Designing an antibody against SdhE

The target is the FAD assembly factor SdhE from Alphaproteobacteria.

Target sequence, whose residues carry no prefix: MTDDLTVMRKKLLFRAEHRGFKEADIVIGGFVRSRLEVLDREGLDALELLLSAPDQELYAWIMEREAVPAERDASLIADIRRFVAAGGAKQL

Starting antibody Fv, numbered sequentially along its heavy (H:) and light (L:) chains: VH: EVQLQQSGAELVKPGASVKLSCKASGYTFTSYEMHWVKQRPGQGLEWIGLIYPQSGGAYYNEKFKTRATLTVDKSSSTAYMQLSSLTSEDSAVYYCARPNSVRSGGGMDVWGTGTTVTVSS VL: QIVLTQSPALMAASPGEKVTITCSVSSSIYNLSLHWYQQKSETSPKPWIYGTSNLASGVPIRFSGSGSGTSYSLTISSLEAEDAATYYCQQDWGTLFTFGGGTKLEIK

This is the structural model for those sequences.
Amino acid sequence: MTDDLTVMRKKLLFRAEHRGFKEADIVIGGFVRSRLEVLDREGLDALELLLSAPDQELYAWIMEREAVPAERDASLIADIRRFVAAGGAKQL
Amino acid sequence: EVQLQQSGAELVKPGASVKLSCKASGYTFTSYEMHWVKQRPGQGLEWIGLIYPQSGGAYYNEKFKTRATLTVDKSSSTAYMQLSSLTSEDSAVYYCARPNSVRSGGGMDVWGTGTTVTVSS
Amino acid sequence: QIVLTQSPALMAASPGEKVTITCSVSSSIYNLSLHWYQQKSETSPKPWIYGTSNLASGVPIRFSGSGSGTSYSLTISSLEAEDAATYYCQQDWGTLFTFGGGTKLEIK
């Protein structure tokens, strides 16, 4: 019996890698793939909520083109911003 | 038990370089960022940057970018920081630190033992 | 760059007193991005409070954290001698991590 975390990780990876345009797939999918195995349930829940955002808005927050809304997880977005700046997405 | 063991104290001359090490144990080295932090005597903490051990990609505080180089050796689970063109302002304790896995940005939950660097003529 | 200003820089208090240390942030940040560390003489910093109000493992319940926006605090409800240390706040909202200047707490 596959536990809930295993199923959740597979679902989140798929959603992260199929965002609807190439730049978002690379950036968001790359970050999720790099973090998926070390996030606990709380981290996976936070990631799931973040991935519910529209692709263009999420990408604009990550690229610092728009401010992060107060209701969104700014610390997780900051992690993605650092990951992108360090060239981590290119490794995937 | 998660541990970050840092290399021993360094006494170096101005203009030289130093390479500090941070050996990780008790966790999957390639799954966490490694951060570096500077503390001058009697002063606060200053963030130098981070490295992603899986890729070797690094992100720097601009203040340190021209003189600091972060690297890793995945086979030995060891992170390194090289600091060049040393001046007396580089005399400090240098820490490596690993972030909390709960929600990225949950703070630094494991700190290394610290390496004291003294730059003197 | 997000600047953290701690106050007071130095304080002394008697055992049993309530102590409050503040961290002012130069622009509003998300409270889950504000953390506290305890550092004693000649030792590494220890995680103390993360995400404004969550106690790190082993931290006594007399400690608490609170705040939002630009104003954050660490409170010790009844000071004990072992609480003498320097306390630092730190933020990870922006891509550059920054620390407060520290508050050195001494026991009278």

Every structure and ranking here is a computer prediction, with nothing measured in an experiment.

The first step is H:Y52->D, and it ranks lower than the starting design. The tyrosine in CDR-H2 lies against target R82, F83 and A86 and hydrogen bonds to the backbone of F83. With aspartate, the antibody has no reliable predicted placement. A short, charged side chain probably cannot replace the ring's broad surface, even with an arginine nearby.

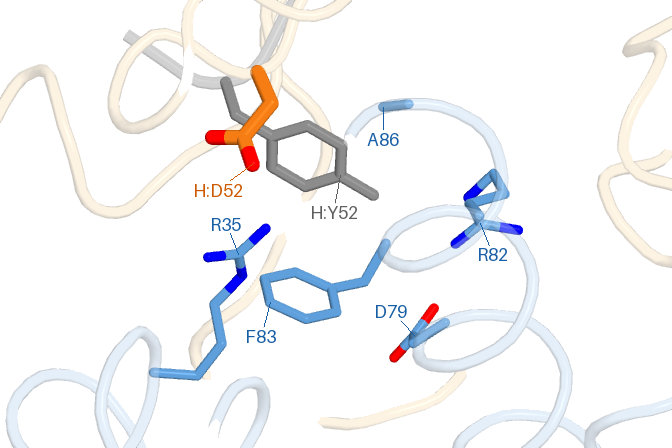
H:Y52->D near target R82, F83 and A86, with the old side chain gray, the new one orange and target residues blue. The close-ups each come from a single predicted structure, whose polar contacts are dashed; the text follows the consensus of the predictions, so the two can differ.

Next, H:G57->H ranks far lower. This CDR-H2 glycine only grazes target A86, and the histidine variant's binding arrangement is uncertain. The site may lack room for a side chain, or the loop may need a backbone shape that glycine adopts most easily.

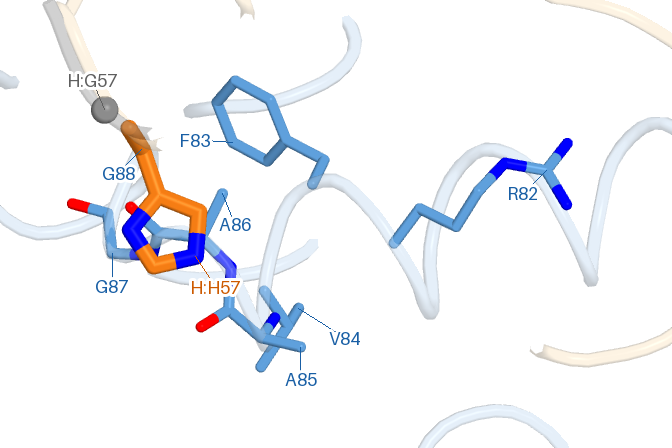
H:G57->H laid onto the earlier design's pose, beside target residues R82 to G88.

The swap H:S104->N also ranks far lower. In CDR-H3, the serine touches and hydrogen bonds to target D79, while its backbone bonds to S75. The variant cannot be positioned with confidence. Asparagine can form hydrogen bonds too, so its extra bulk is a plausible cause.

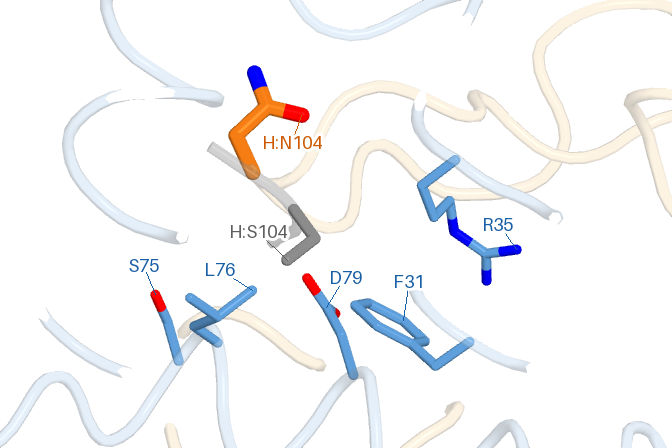
H:S104->N near target S75, L76 and D79.

With H:V102->S, the design ranks higher and becomes the best design so far. The CDR-H3 valine rests against target D40, whereas serine just brushes L39. No added contact explains the gain, though a small polar group may suit the edge of an acidic loop better than a hydrophobic one.

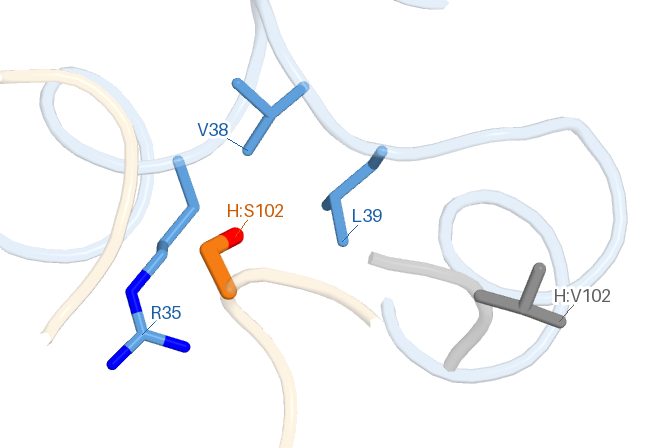
H:V102->S near target V38 and L39, with the old binder laid onto the new pose.

The pair H:L50->M + L:Y30->I ranks far lower and is dropped. Beforehand, H:L50 in CDR-H2 only skims target R82, and L:Y30 in CDR-L1 has no consistent contact. Afterwards the complex is too uncertain to interpret. Those sparse contacts do not explain the fall, and neither swap can be singled out.

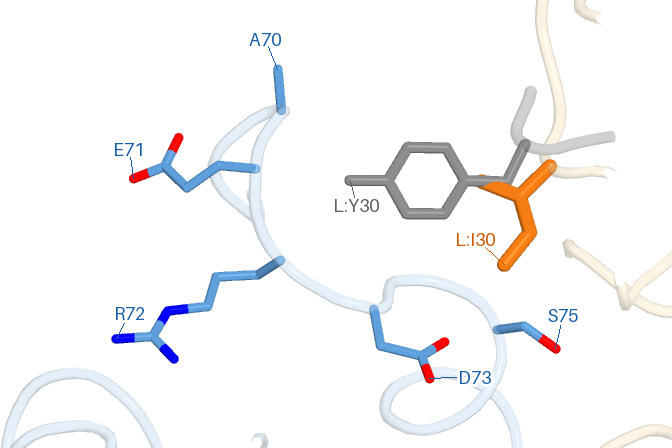
L:Y30->I near target R72, D73 and S75.

Combining H:S55->T + L:G94->R likewise gives a far lower rank. H:S55 in CDR-H2 lightly touches target Q91, and the backbone of L:G94 in CDR-L3 hydrogen bonds to R82. No dependable placement emerges for the variant. A large positive side chain near R82 could cause crowding or repulsion, but the threonine may also contribute.

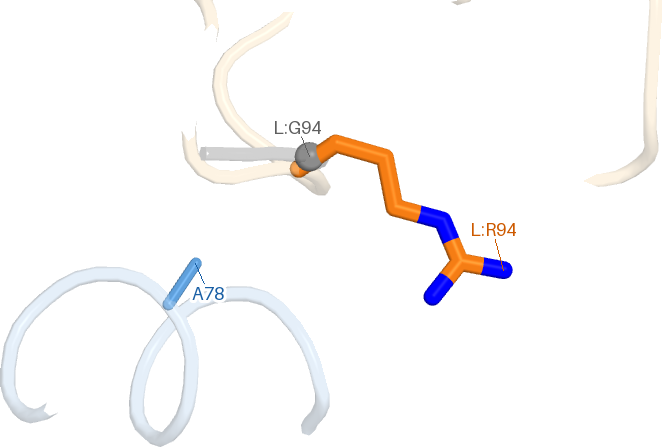
L:G94->R near target A78.

After L:W93->F, the rank is about the same, and tryptophan stays. In CDR-L3 it covers target D73, A74 and S75, while phenylalanine keeps only A74. The neighbouring L:D92 gains a backbone hydrogen bond to S75, which may offset the smaller ring's reduced reach.

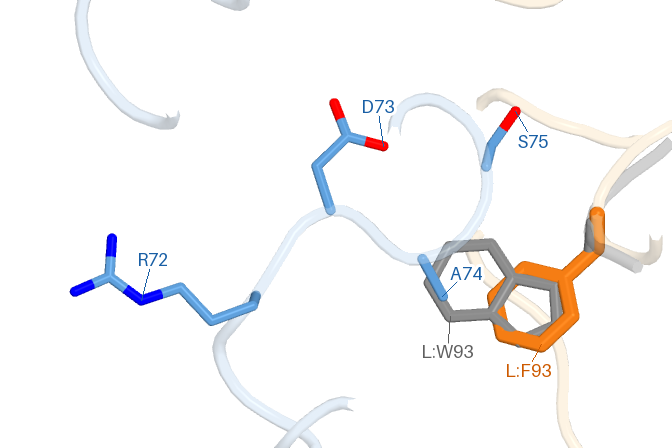
L:W93->F beside target D73, A74 and S75.

H:L50->Y ranks higher and is carried forward. Where leucine hardly reaches target R82, tyrosine lies against R82 and A86 and hydrogen bonds to the R82 backbone. Its ring and hydroxyl seem well matched to this helix, supplying both surface and a polar anchor.

The antibody also shifts. H:S31 gains contact with target V38 and a bond to the S34 backbone, and H:E33 settles against R82 and leaves the like-charged D79. Meanwhile H:Y52 loses its bond to F83, and H:Y59 its contact with R82. The gain may therefore reflect the whole rearrangement.

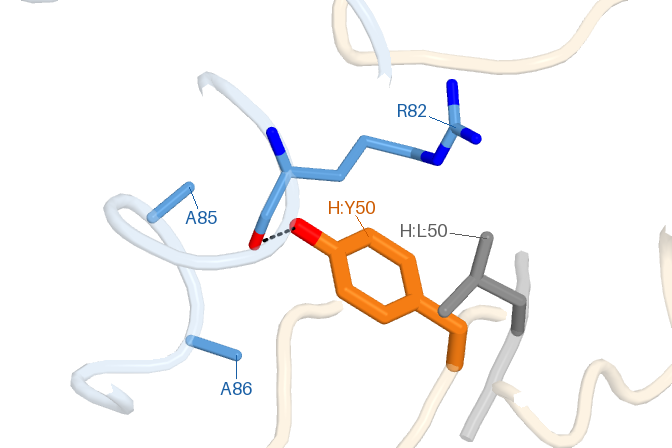
H:L50->Y beside target R82, A85 and A86.

The CDR-H3 pair H:S101->L + H:S104->G ranks higher again, and both swaps are kept. H:S101 touches and hydrogen bonds to target R35, and leucine retains the contact without the bond. H:S104, by now bonded to D73 and resting against S75 and L76, becomes a glycine that grazes S75, L76 and D79.

Elsewhere, L:Y30 gains a hydrogen bond to target D73, L:W93 reaches A78 and H:Y52 reaches G88, while H:S31 and H:S55 loosen their contacts. Leucine may suit the hydrocarbon stretch of R35, and glycine may let the loop settle, consistent with asparagine being too bulky there. Their separate effects are unknown.

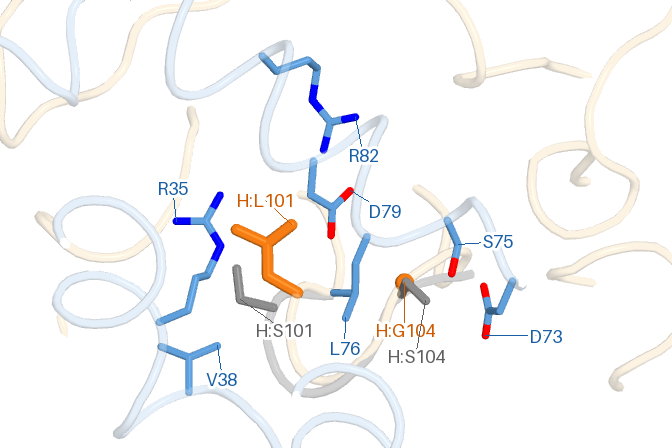
H:S101->L + H:S104->G near target R35, S75, L76 and D79.

A far lower rank follows H:Y32->D. This CDR-H1 tyrosine sits against target V38, but aspartate finds no lasting partner, and H:Y52 loses G88 as well. The valine's nonpolar surface presumably favors a ring over a short carboxylate that prefers water.

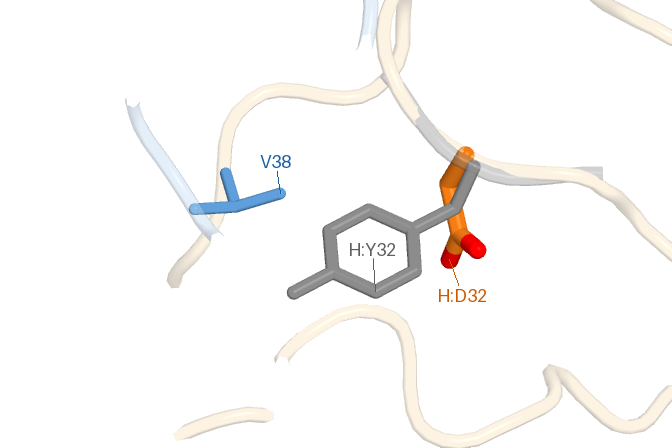
H:Y32->D beside target V38.

For H:S31->L + H:G57->M, the design ranks far lower. In CDR-H1, serine's faint contacts with target S34, R35 and V38 give way to leucine resting on V38. Methionine presses against A86 and G87, where glycine only brushed A86. Firmer contact evidently does not ensure a higher rank. The earlier histidine result makes replacing H:G57 the suspect, although this step cannot isolate it.

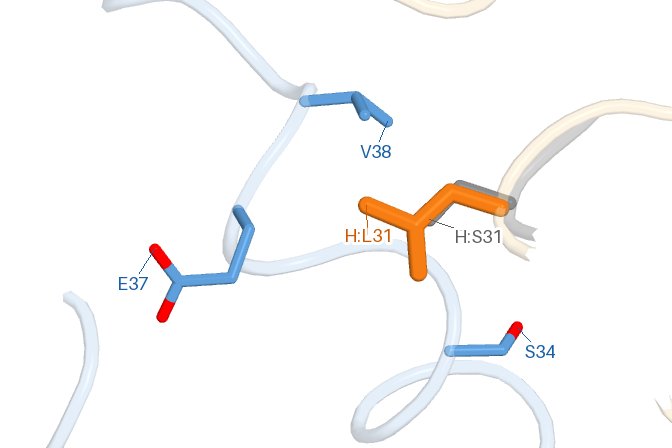
H:S31->L near target S34, E37 and V38.

L:L32->F + L:D92->S ranks higher and becomes the best design so far. In CDR-L1, phenylalanine lies against target S75, where leucine only skimmed D73 and S75. In CDR-L3, serine keeps the aspartate's faint contacts with A78 and R82. The backbone of H:G105 gains hydrogen bonds to the S75 backbone and to D79, and L:T95 meets R82. The ring may fill space better, and removing a negative charge may help near this acidic patch, but neither swap is tested alone.

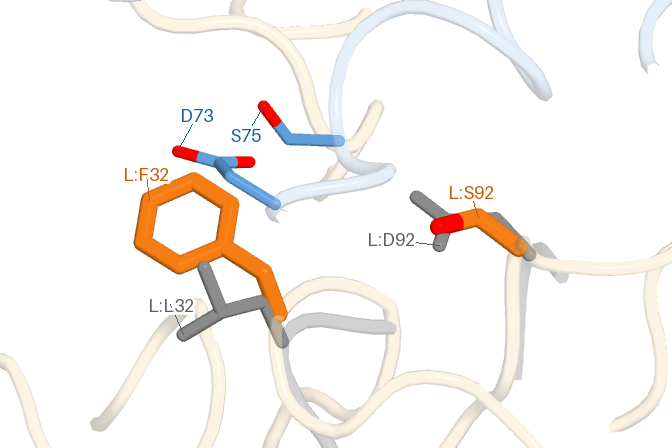
L:L32->F + L:D92->S, with target D73 and S75.

The rank is essentially unchanged by L:F97->M, so phenylalanine remains. Both side chains rest against target R82 from CDR-L3, although L:T95 loses its contact with R82 in the variant. This position appears to need nonpolar bulk more than an aromatic ring specifically.

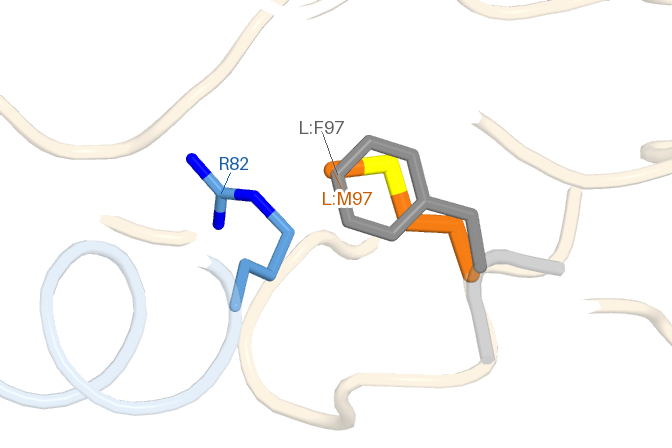
L:F97->M beside target R82.

With H:E33->L + H:L101->P, the design ranks far lower. H:E33 in CDR-H1 forms salt bridges with target R35 and R82, and H:L101 lies along R35. The variant's position on the target is unresolved. Leucine cannot pair with those positive charges, and proline may distort CDR-H3, so either or both could be responsible.

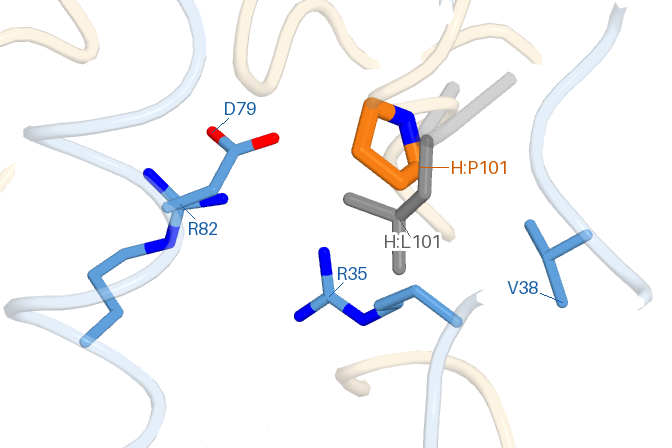
H:L101->P laid onto the earlier design's pose, near target R35, V38, D79 and R82.

Reverting with H:Y50->L ranks lower, so tyrosine stays. Leucine still touches target R82 but loses the backbone hydrogen bond and the contact with A86. H:E33 also loses its salt bridge to R82. H:Y52 trades G88 for A86 and a bond to the F83 backbone, and H:S55 meets Q91, apparently without making up the difference. Tyrosine thus outranks leucine here in two different backgrounds.

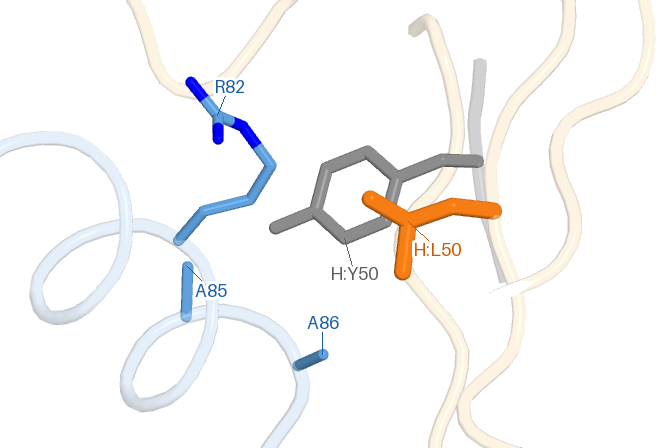
H:Y50->L beside target R82, A85 and A86.

The best design overall carries H:L50->Y + H:S101->L + H:V102->S + H:S104->G + L:L32->F + L:D92->S. It ranks far higher than the start, and its interface is predicted with confidence.

Final sequence: VH: EVQLQQSGAELVKPGASVKLSCKASGYTFTSYEMHWVKQRPGQGLEWIGYIYPQSGGAYYNEKFKTRATLTVDKSSSTAYMQLSSLTSEDSAVYYCARPNLSRGGGGMDVWGTGTTVTVSS VL: QIVLTQSPALMAASPGEKVTITCSVSSSIYNFSLHWYQQKSETSPKPWIYGTSNLASGVPIRFSGSGSGTSYSLTISSLEAEDAATYYCQQSWGTLFTFGGGTKLEIK

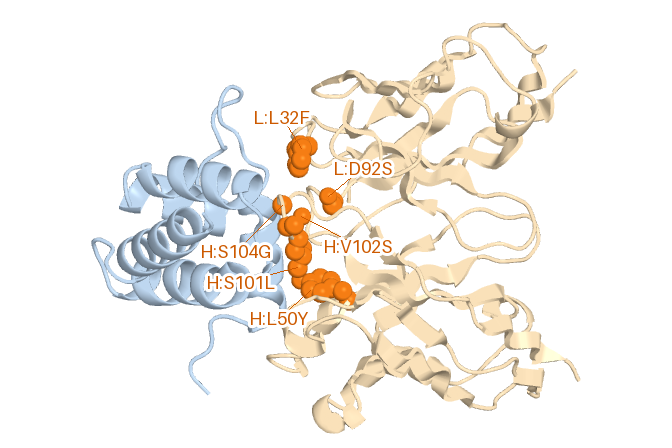
The whole final complex, with the target pale blue, the binder pale orange and side chains that differ from the start as orange spheres.

The predictions favor a binder that surrounds target R82 and covers its helix. That means tyrosines at H:50 and H:52, nonpolar bulk at L:97, and a glutamate at H:33 bridging R35 and R82. They also favor H:Y32 against V38 and a small polar residue at H:102 beside D40. Along target D73 to D79, the best model uses rings at L:30, L:32 and L:93 and backbone hydrogen bonds from H:G105. Leucine at H:101, glycine at H:104, phenylalanine at L:32 and serine at L:92 are supported only as members of pairs.

The predictions disfavor aspartate in place of H:Y32 or H:Y52, and added bulk at H:57 or H:104. More tentatively, since these swaps come with others, they argue against removing the charge at H:33, placing proline at H:101 or putting arginine at L:94.